Q: The target is a PIN domain nuclease from Prosthecobacter debontii: MNLLLDTQIFIWADQDKGKLSAAVQSAMEDRSNLLFISTASICEMQIKVQLGKLSIRKPLADLIEEYVSRDVLRVVPVYPEHTYALQQLPPLHRDPFDRLIVATALVEHSTILSVDEFVKQYAVPVIG

The starting nanobody, numbered sequentially along its chain, is: QVQLQESGGGLVQAGGSLRLSCAASGSIFEILLMGWYRQAPGKQRELVAAINSRGATYYANSVKGRFTISRDNAANTVYLQMNSLKPEDTAVYYCNVLILTARRIPRTYWGQGTQVTVSS

Backbone model:
């Protein structure tokens, strides 16, 4: 499966794996699955770090590169098709990063790793 | 282009059932999402249910447990099974599809609408 991590799942996977559910951990550890993170999540983390609202163990670019260089994680850019697909999402919540992650999963046929109750309501597969 | 053919609407007593269907045809590269919207007089159009190409579903809270969406990917057809119908379900129901073109441009298409009327 193509697994798209939401922002919170990535943060927990790096800093506090005990918060990940057994289902999420099994999905991430299954070598037949490919793990992805959206530039929407990277943008959200960068903003929160600069605002002092998120603490990460090293500069964000170096952190992401650590996972990418080990072939553990792949980055999905937000492309125009992902932004246009927002038009088909019901107005369940207002978080633009979450909505871009959902839209990306719709276009890319991904399953989202998330615990967010609003993300689970969209017409995309969710493990959380 | 893409044409949507809807069927299955009509008049039914409260507590009854109806099954809507919508078949998509024409120049279709890939259907990402199929769904049903409804619009009652004087109200805004609302999403009722949607299903993606992998079978993941969305349901509006007002229809959860009573409505079931399904799709036949080979036939490019979506179905809405509506059980335990209530007078507040009365509306024009519109099929909607989101198609990804070969150039990766999402395009939306709407059906003409089918009237569902639930009498008390």
């Amino acid at each position: 499966m193509n697994l798209l991590l939401d922002t919170q799942i990535f943060i927990w996977a790096d800093q506090d794996k005990g918060k990940l559910s057994a289902a999420v951990q099994s999905a991430m550890e299954d070598r037949s699955n490919l793990l992805f993170i959206s530039t929407a999540s990277i943008c959200e983390m960068q903003i929160k770090v600069q605002l002092g609202k998120l603490s990460i163990r090293k500069p964000l670019a170096d952190l992401i590169e650590e996972y990418v260089s080990r072939d553990v994680l792949r980055v999905v850019p937000v492309y125009p098709e992902h932004t246009y697909a927002l038009q088909q999402l019901p107005p369940l919540h207002r978080d633009p990063f979450d909505r871009l992650i959902v839209a990306t999963a719709l276009v890319e046929h991904s399953t989202i790793l998330s615990v967010d109750e609003f993300v689970k309501q969209y017409a995309v597969p969710v493990i959380g | 282009q893409v044409q949507l053919q809807e069927s299955g609407g009509g008049l039914v007593q409260a507590g009854g059932s109806l099954r809507l269907s919508c078949a998509a045809s024409g120049s279709i590269f890939e259907i990402l999402l199929m769904g049903w919207y409804r619009q009652a007089p004087g109200k805004q159009r609302e999403l009722v249910a949607a299903i993606n190409s992998r079978g993941a579903t969305y349901y509006a809270n007002s229809v959860k447990g009573r409505f079931t969406i399904s799709r036949d990917n080979a036939a490019n057809t979506v179905y809405l099974q509506m059980n335990s119908l209530k007078p507040e379900d009365t509306a024009v129901y519109y099929c909607n599809v989101l198609i990804l073109t070969a150039r990766r441009i999402p395009r939306t298409y709407w059906g003409q609408g089918t009237q569902v009327t639930v009498s008390s």

All structures and changes in binding here are predicted, not measured.

Take R to Q at binder position 54, in CDR2. The arginine hydrogen-bonds to target T111 and the backbone of H109, and touches P125. Would the change help or hurt the predicted interaction?

A: Help, and this becomes the working design. Glutamine loses the T111 bond but keeps the other contacts and also rests against H109. A shorter, neutral side chain may fit more comfortably here.

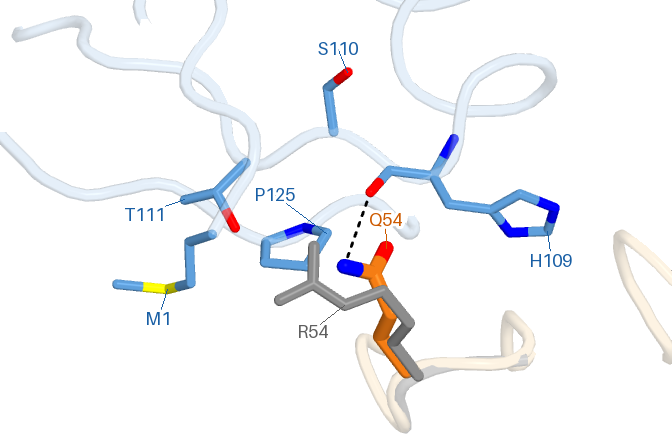
R to Q at position 54 near target H109, T111 and P125, with the old side chain gray, the new one orange and target residues blue. In every panel, a dashed line is a polar contact in that particular model; the text goes by what most predictions agree on, which may be fewer bonds.

Q: Binder A56, in CDR2, sits against target A123, V124 and P125. Is modelled binding worse or better with A to S at position 56?

A: Worse. Serine touches the same residues, but probably pays for putting a hydroxyl on a nonpolar patch.

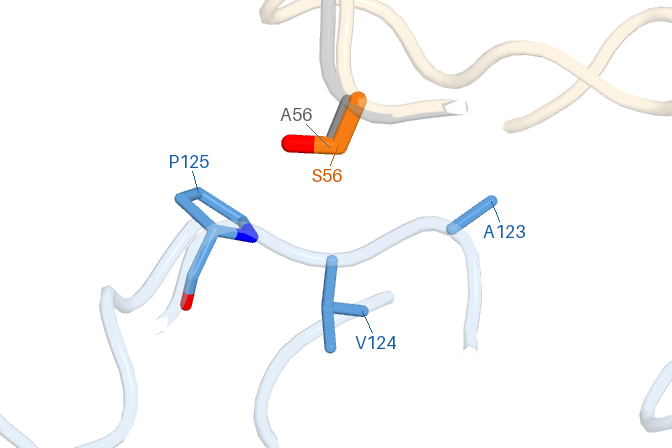
A to S at position 56, with target A123, V124 and P125.

Q: Against that same patch, is the effect of A to I at position 56 on predicted affinity positive, negative or null?

A: Strongly negative. The nanobody can no longer be placed reliably on the target. Isoleucine is nonpolar but likely too bulky, so alanine stays.

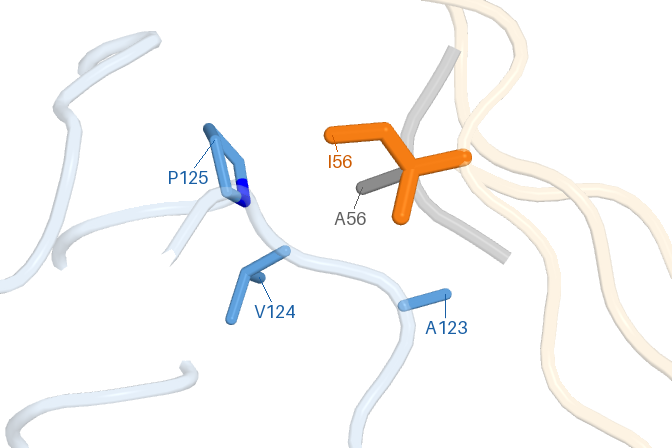
A to I at position 56, with target A123, V124 and P125.

Q: Binder Y58, in CDR2, lies against target P90, L92 and A123. Choose a label for Y to F at position 58: beneficial, detrimental or neutral.

A: Neutral, as computed, and tyrosine stays. Phenylalanine keeps those contacts, suggesting that the ring matters and the hydroxyl adds little.

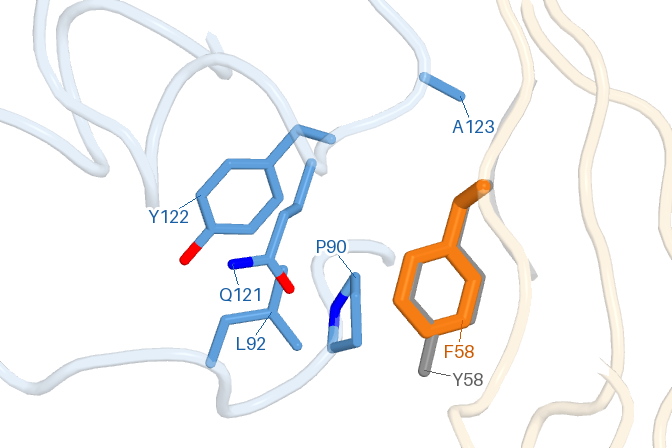
Y to F at position 58, with target P90, L92 and A123.

Q: Binder L33, in CDR1, touches target L106. Is L to V at position 33 a predicted gain or loss for binding?

A: Seemingly a large loss, with no dependable model of the complex. Valine is shorter and branches near the backbone, so it may reach L106 poorly or distort the loop.

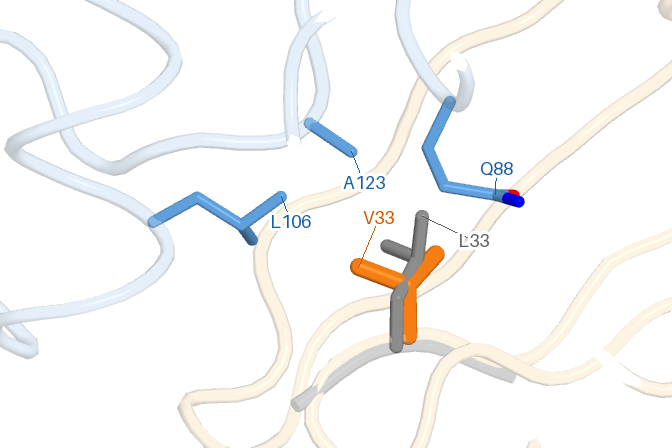
L to V at position 33, with target Q88, L106 and A123.

Q: Binder L100, in CDR3, rests on target V107. Does L to I at position 100 favor binding or disfavor it?

A: It disfavors predicted binding. Isoleucine makes no consistent contact with the target. The two side chains are the same size, so the position of the branch probably matters.

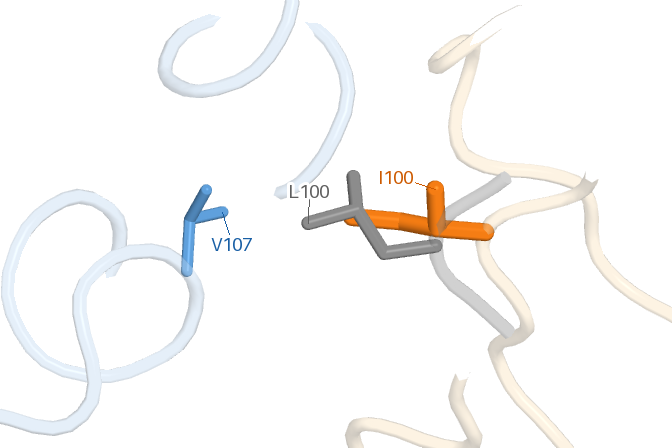
L to I at position 100, with target V107.

Q: Return to the binder tyrosine against target P90, L92 and A123. Would Y to P at position 58 help or hurt?

A: Hurt badly, in the prediction, leaving the binding arrangement uncertain. Proline removes the aromatic ring and a backbone hydrogen-bond donor, which may cost both contact and local structure.

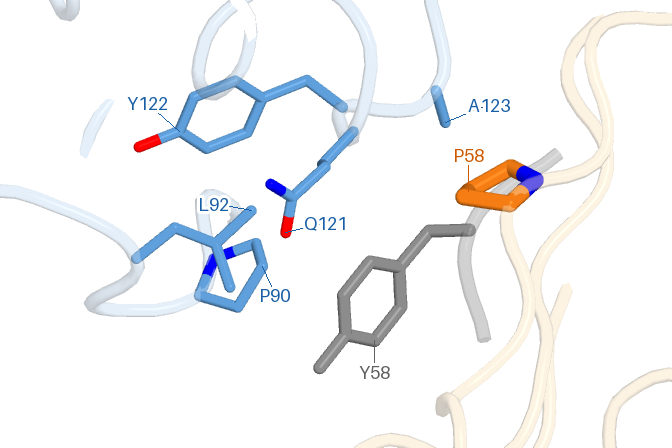
Y to P at position 58, with target P90, L92 and A123.

Q: Binder R104, in CDR3, forms salt bridges with target E81 and E108. Is binding worse or better with R to N at position 104?

A: Much worse, as modelled. Asparagine hydrogen-bonds to E81, and binder T108 gains a bond to target Q88, but these apparently cannot replace the charge pairing.

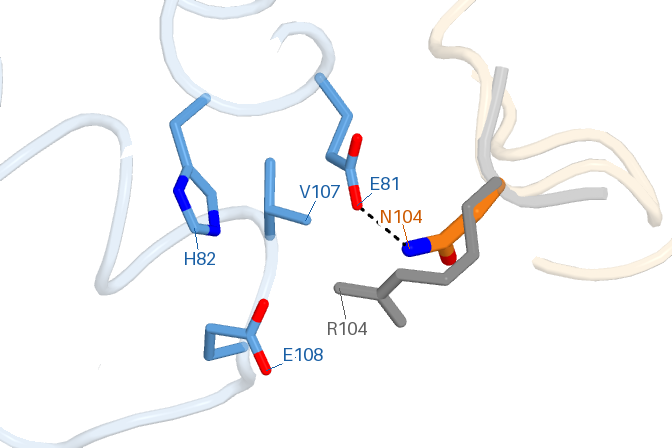
R to N at position 104, with target E81 and E108.

Q: Binder P106, in CDR3, touches target E81 and Y84. Is the effect of P to I at position 106 on predicted affinity positive, negative or null?

A: Positive, and it joins Q54 in the working design. Isoleucine touches the same residues, so the contacts alone do not explain it. More nonpolar surface against Y84 or a freer backbone could contribute.

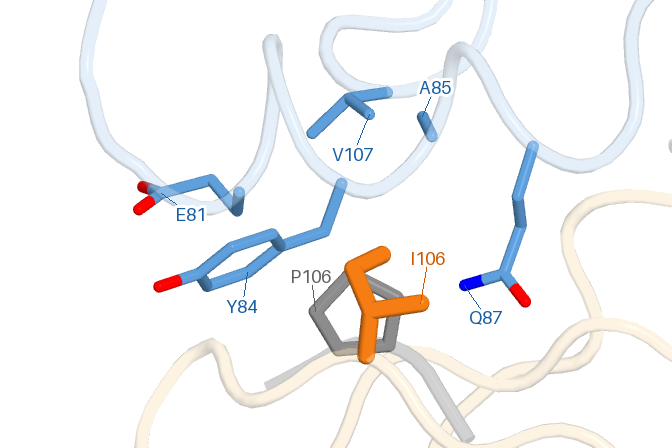
P to I at position 106, with target E81, Y84 and A85.

Q: Binder T57, in CDR2, only grazes target Q121, Y122 and A123. Is T to V at position 57 beneficial, detrimental or neutral?

A: Neutral for computed binding, so threonine stays. The similarly shaped valine is just as peripheral, which probably explains why the hydroxyl is not missed.

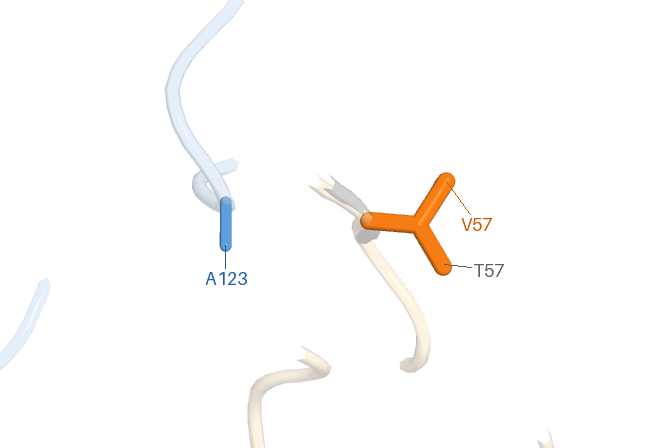
T to V at position 57, with target A123.

Q: Binder E30, in CDR1, hydrogen-bonds to target H109 and leans against it. Is E to D at position 30 a gain or a loss?

A: A predicted gain, carried forward with Q54 and I106. Aspartate keeps the hydrogen bond without leaning on H109. Elsewhere, binder L100 picks up contact with target V107, while binder T108 stops resting on target Q88. The shorter acid may hold its bond with less flexibility to lose.

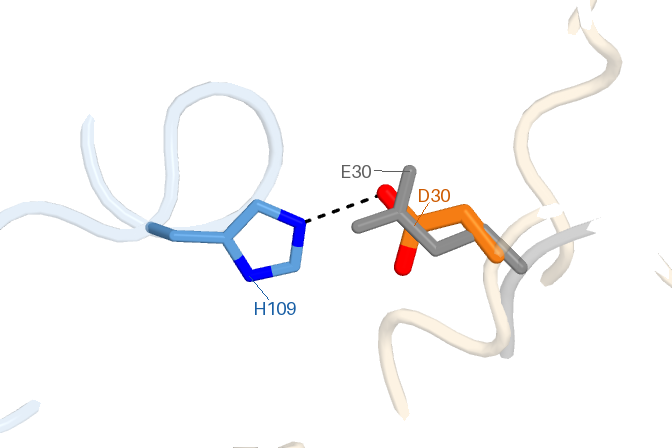
E to D at position 30, with target H109.

Q: Binder L32, in CDR1, lies against target L106 and V107. Does L to E at position 32 favor binding or disfavor it?

A: It strongly disfavors modelled binding. Glutamate leaves that pair to touch and hydrogen-bond with target H109, and binder S53 loses its own bond to H109. A charge seems poorly suited to covering this hydrophobic patch.

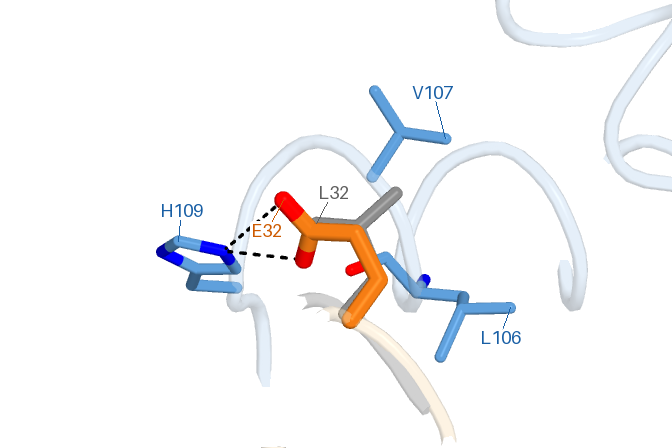
L to E at position 32, with target L106, V107 and H109.

Q: Binder R104 touches target E81 and pairs with both E81 and E108. Would R to E at position 104 help or hurt?

A: Hurt greatly, by prediction. The salt bridges vanish and the new negative charge sits near E81, probably repelling it. Binder L100 also loses target V107.

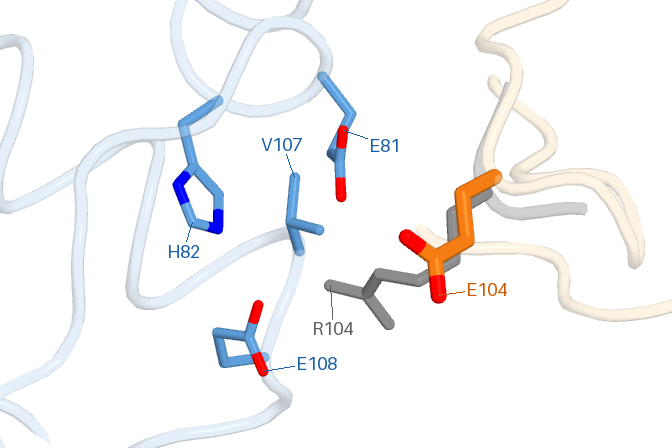
R to E at position 104, with target E81 and E108.

Q: Binder L98, in CDR3, touches target Q88. Is predicted binding worse or better with L to F at position 98?

A: Neither; it is about unchanged, and leucine stays. The ring reaches target A85, Q87 and L106 as well as Q88. However, binder Y37 loses its hydrogen bond to Q88 and binder L100 loses target V107, so gains and losses may cancel.

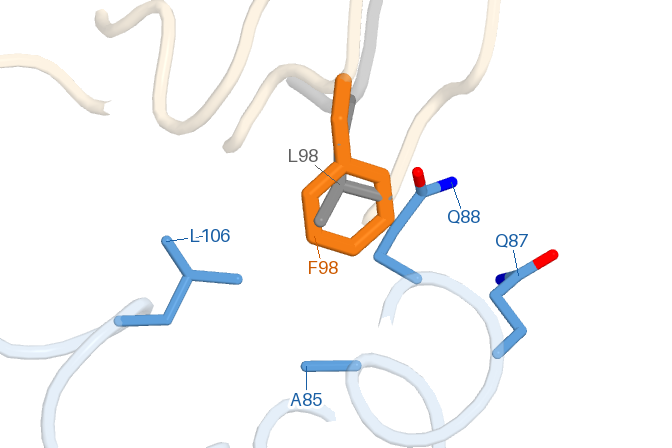
L to F at position 98, with target A85, Q87, Q88 and L106.

Q: Back to the binder leucine on target L106. Is the effect of L to G at position 33 positive, negative or null?

A: Negative for predicted affinity. Glycine has no lasting target contact, and binder L100 loses target V107. Both replacements suggest that leucine's reach matters, though the contacts do not explain why glycine costs less than valine.

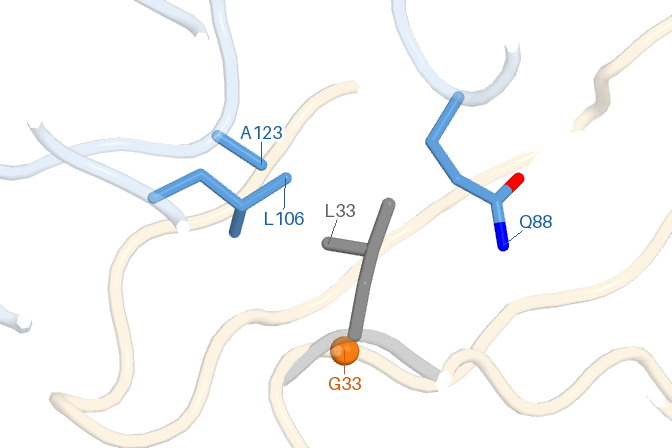
L to G at position 33, with target Q88, L106 and A123.

Q: Binder Q54 hydrogen-bonds to the backbone of target H109 and touches H109 and P125. Is Q to H at position 54 beneficial, detrimental or neutral?

A: Neutral, as modelled, so glutamine stays. Histidine loses P125 but still touches and hydrogen-bonds to H109. A medium-sized polar side chain engaging H109 seems sufficient.

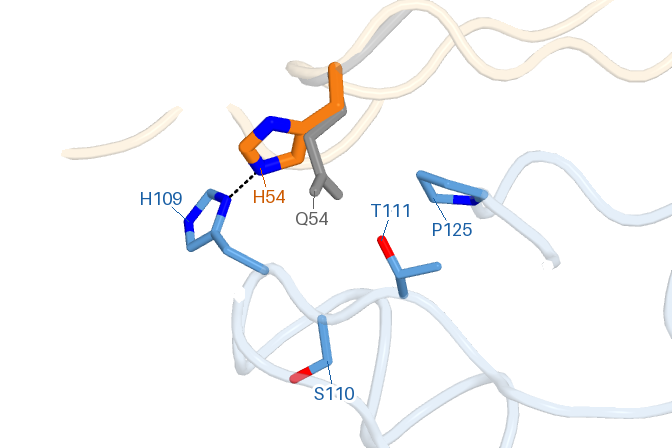
Q to H at position 54, with target H109 and P125.

Q: Consider again the binder arginine paired with target E81 and E108. Is R to G at position 104 a gain or a loss?

A: A large predicted loss. Glycine only brushes E81, and binder L100 loses target V107. Asparagine, glutamate and glycine all give up the salt bridges, which points to the long, positive side chain as the requirement.

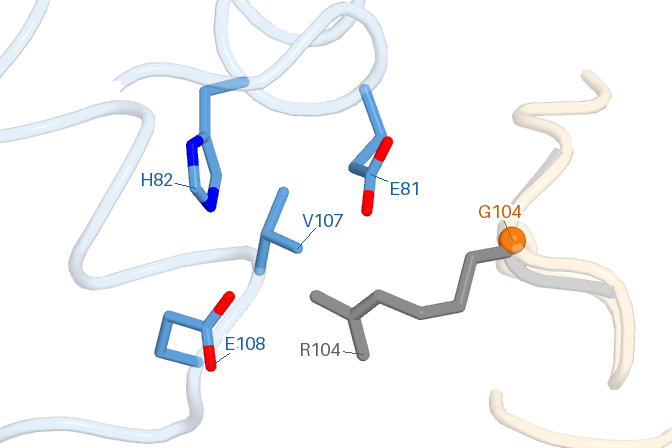
R to G at position 104, with target E81 and E108.

Q: Which design comes out best overall?

A: The one combining E to D at position 30, R to Q at position 54 and P to I at position 106. Its interface is modelled with confidence, and it is predicted to bind far better than the start.

Its sequence is: QVQLQESGGGLVQAGGSLRLSCAASGSIFDILLMGWYRQAPGKQRELVAAINSQGATYYANSVKGRFTISRDNAANTVYLQMNSLKPEDTAVYYCNVLILTARRIIRTYWGQGTQVTVSS

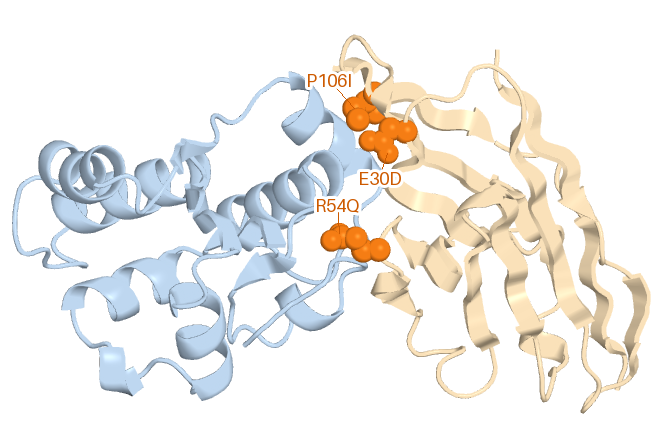
The final complex, with the target pale blue, the binder pale orange and the changed side chains as orange spheres.

Q: What does this target want from a binder?

A: The predictions favor arginine at binder position 104, bridging target E81 and E108, and leucines at 32, 33 and 100, covering target L106 and V107. They favor a small nonpolar alanine at 56, against target A123 to P125, and an aromatic ring at 58, against target P90 and L92.

Around target H109, they prefer polar partners of modest length: aspartate at binder position 30 and glutamine or histidine at 54. Isoleucine at 106 does better than proline beside target Y84, while 57 and 98 tolerate the replacements tried.

They argue against losing or reversing the charge at 104, putting an acid at 32, shortening or reshaping the leucines at 33 and 100, adding bulk or polarity at 56, and placing proline at 58.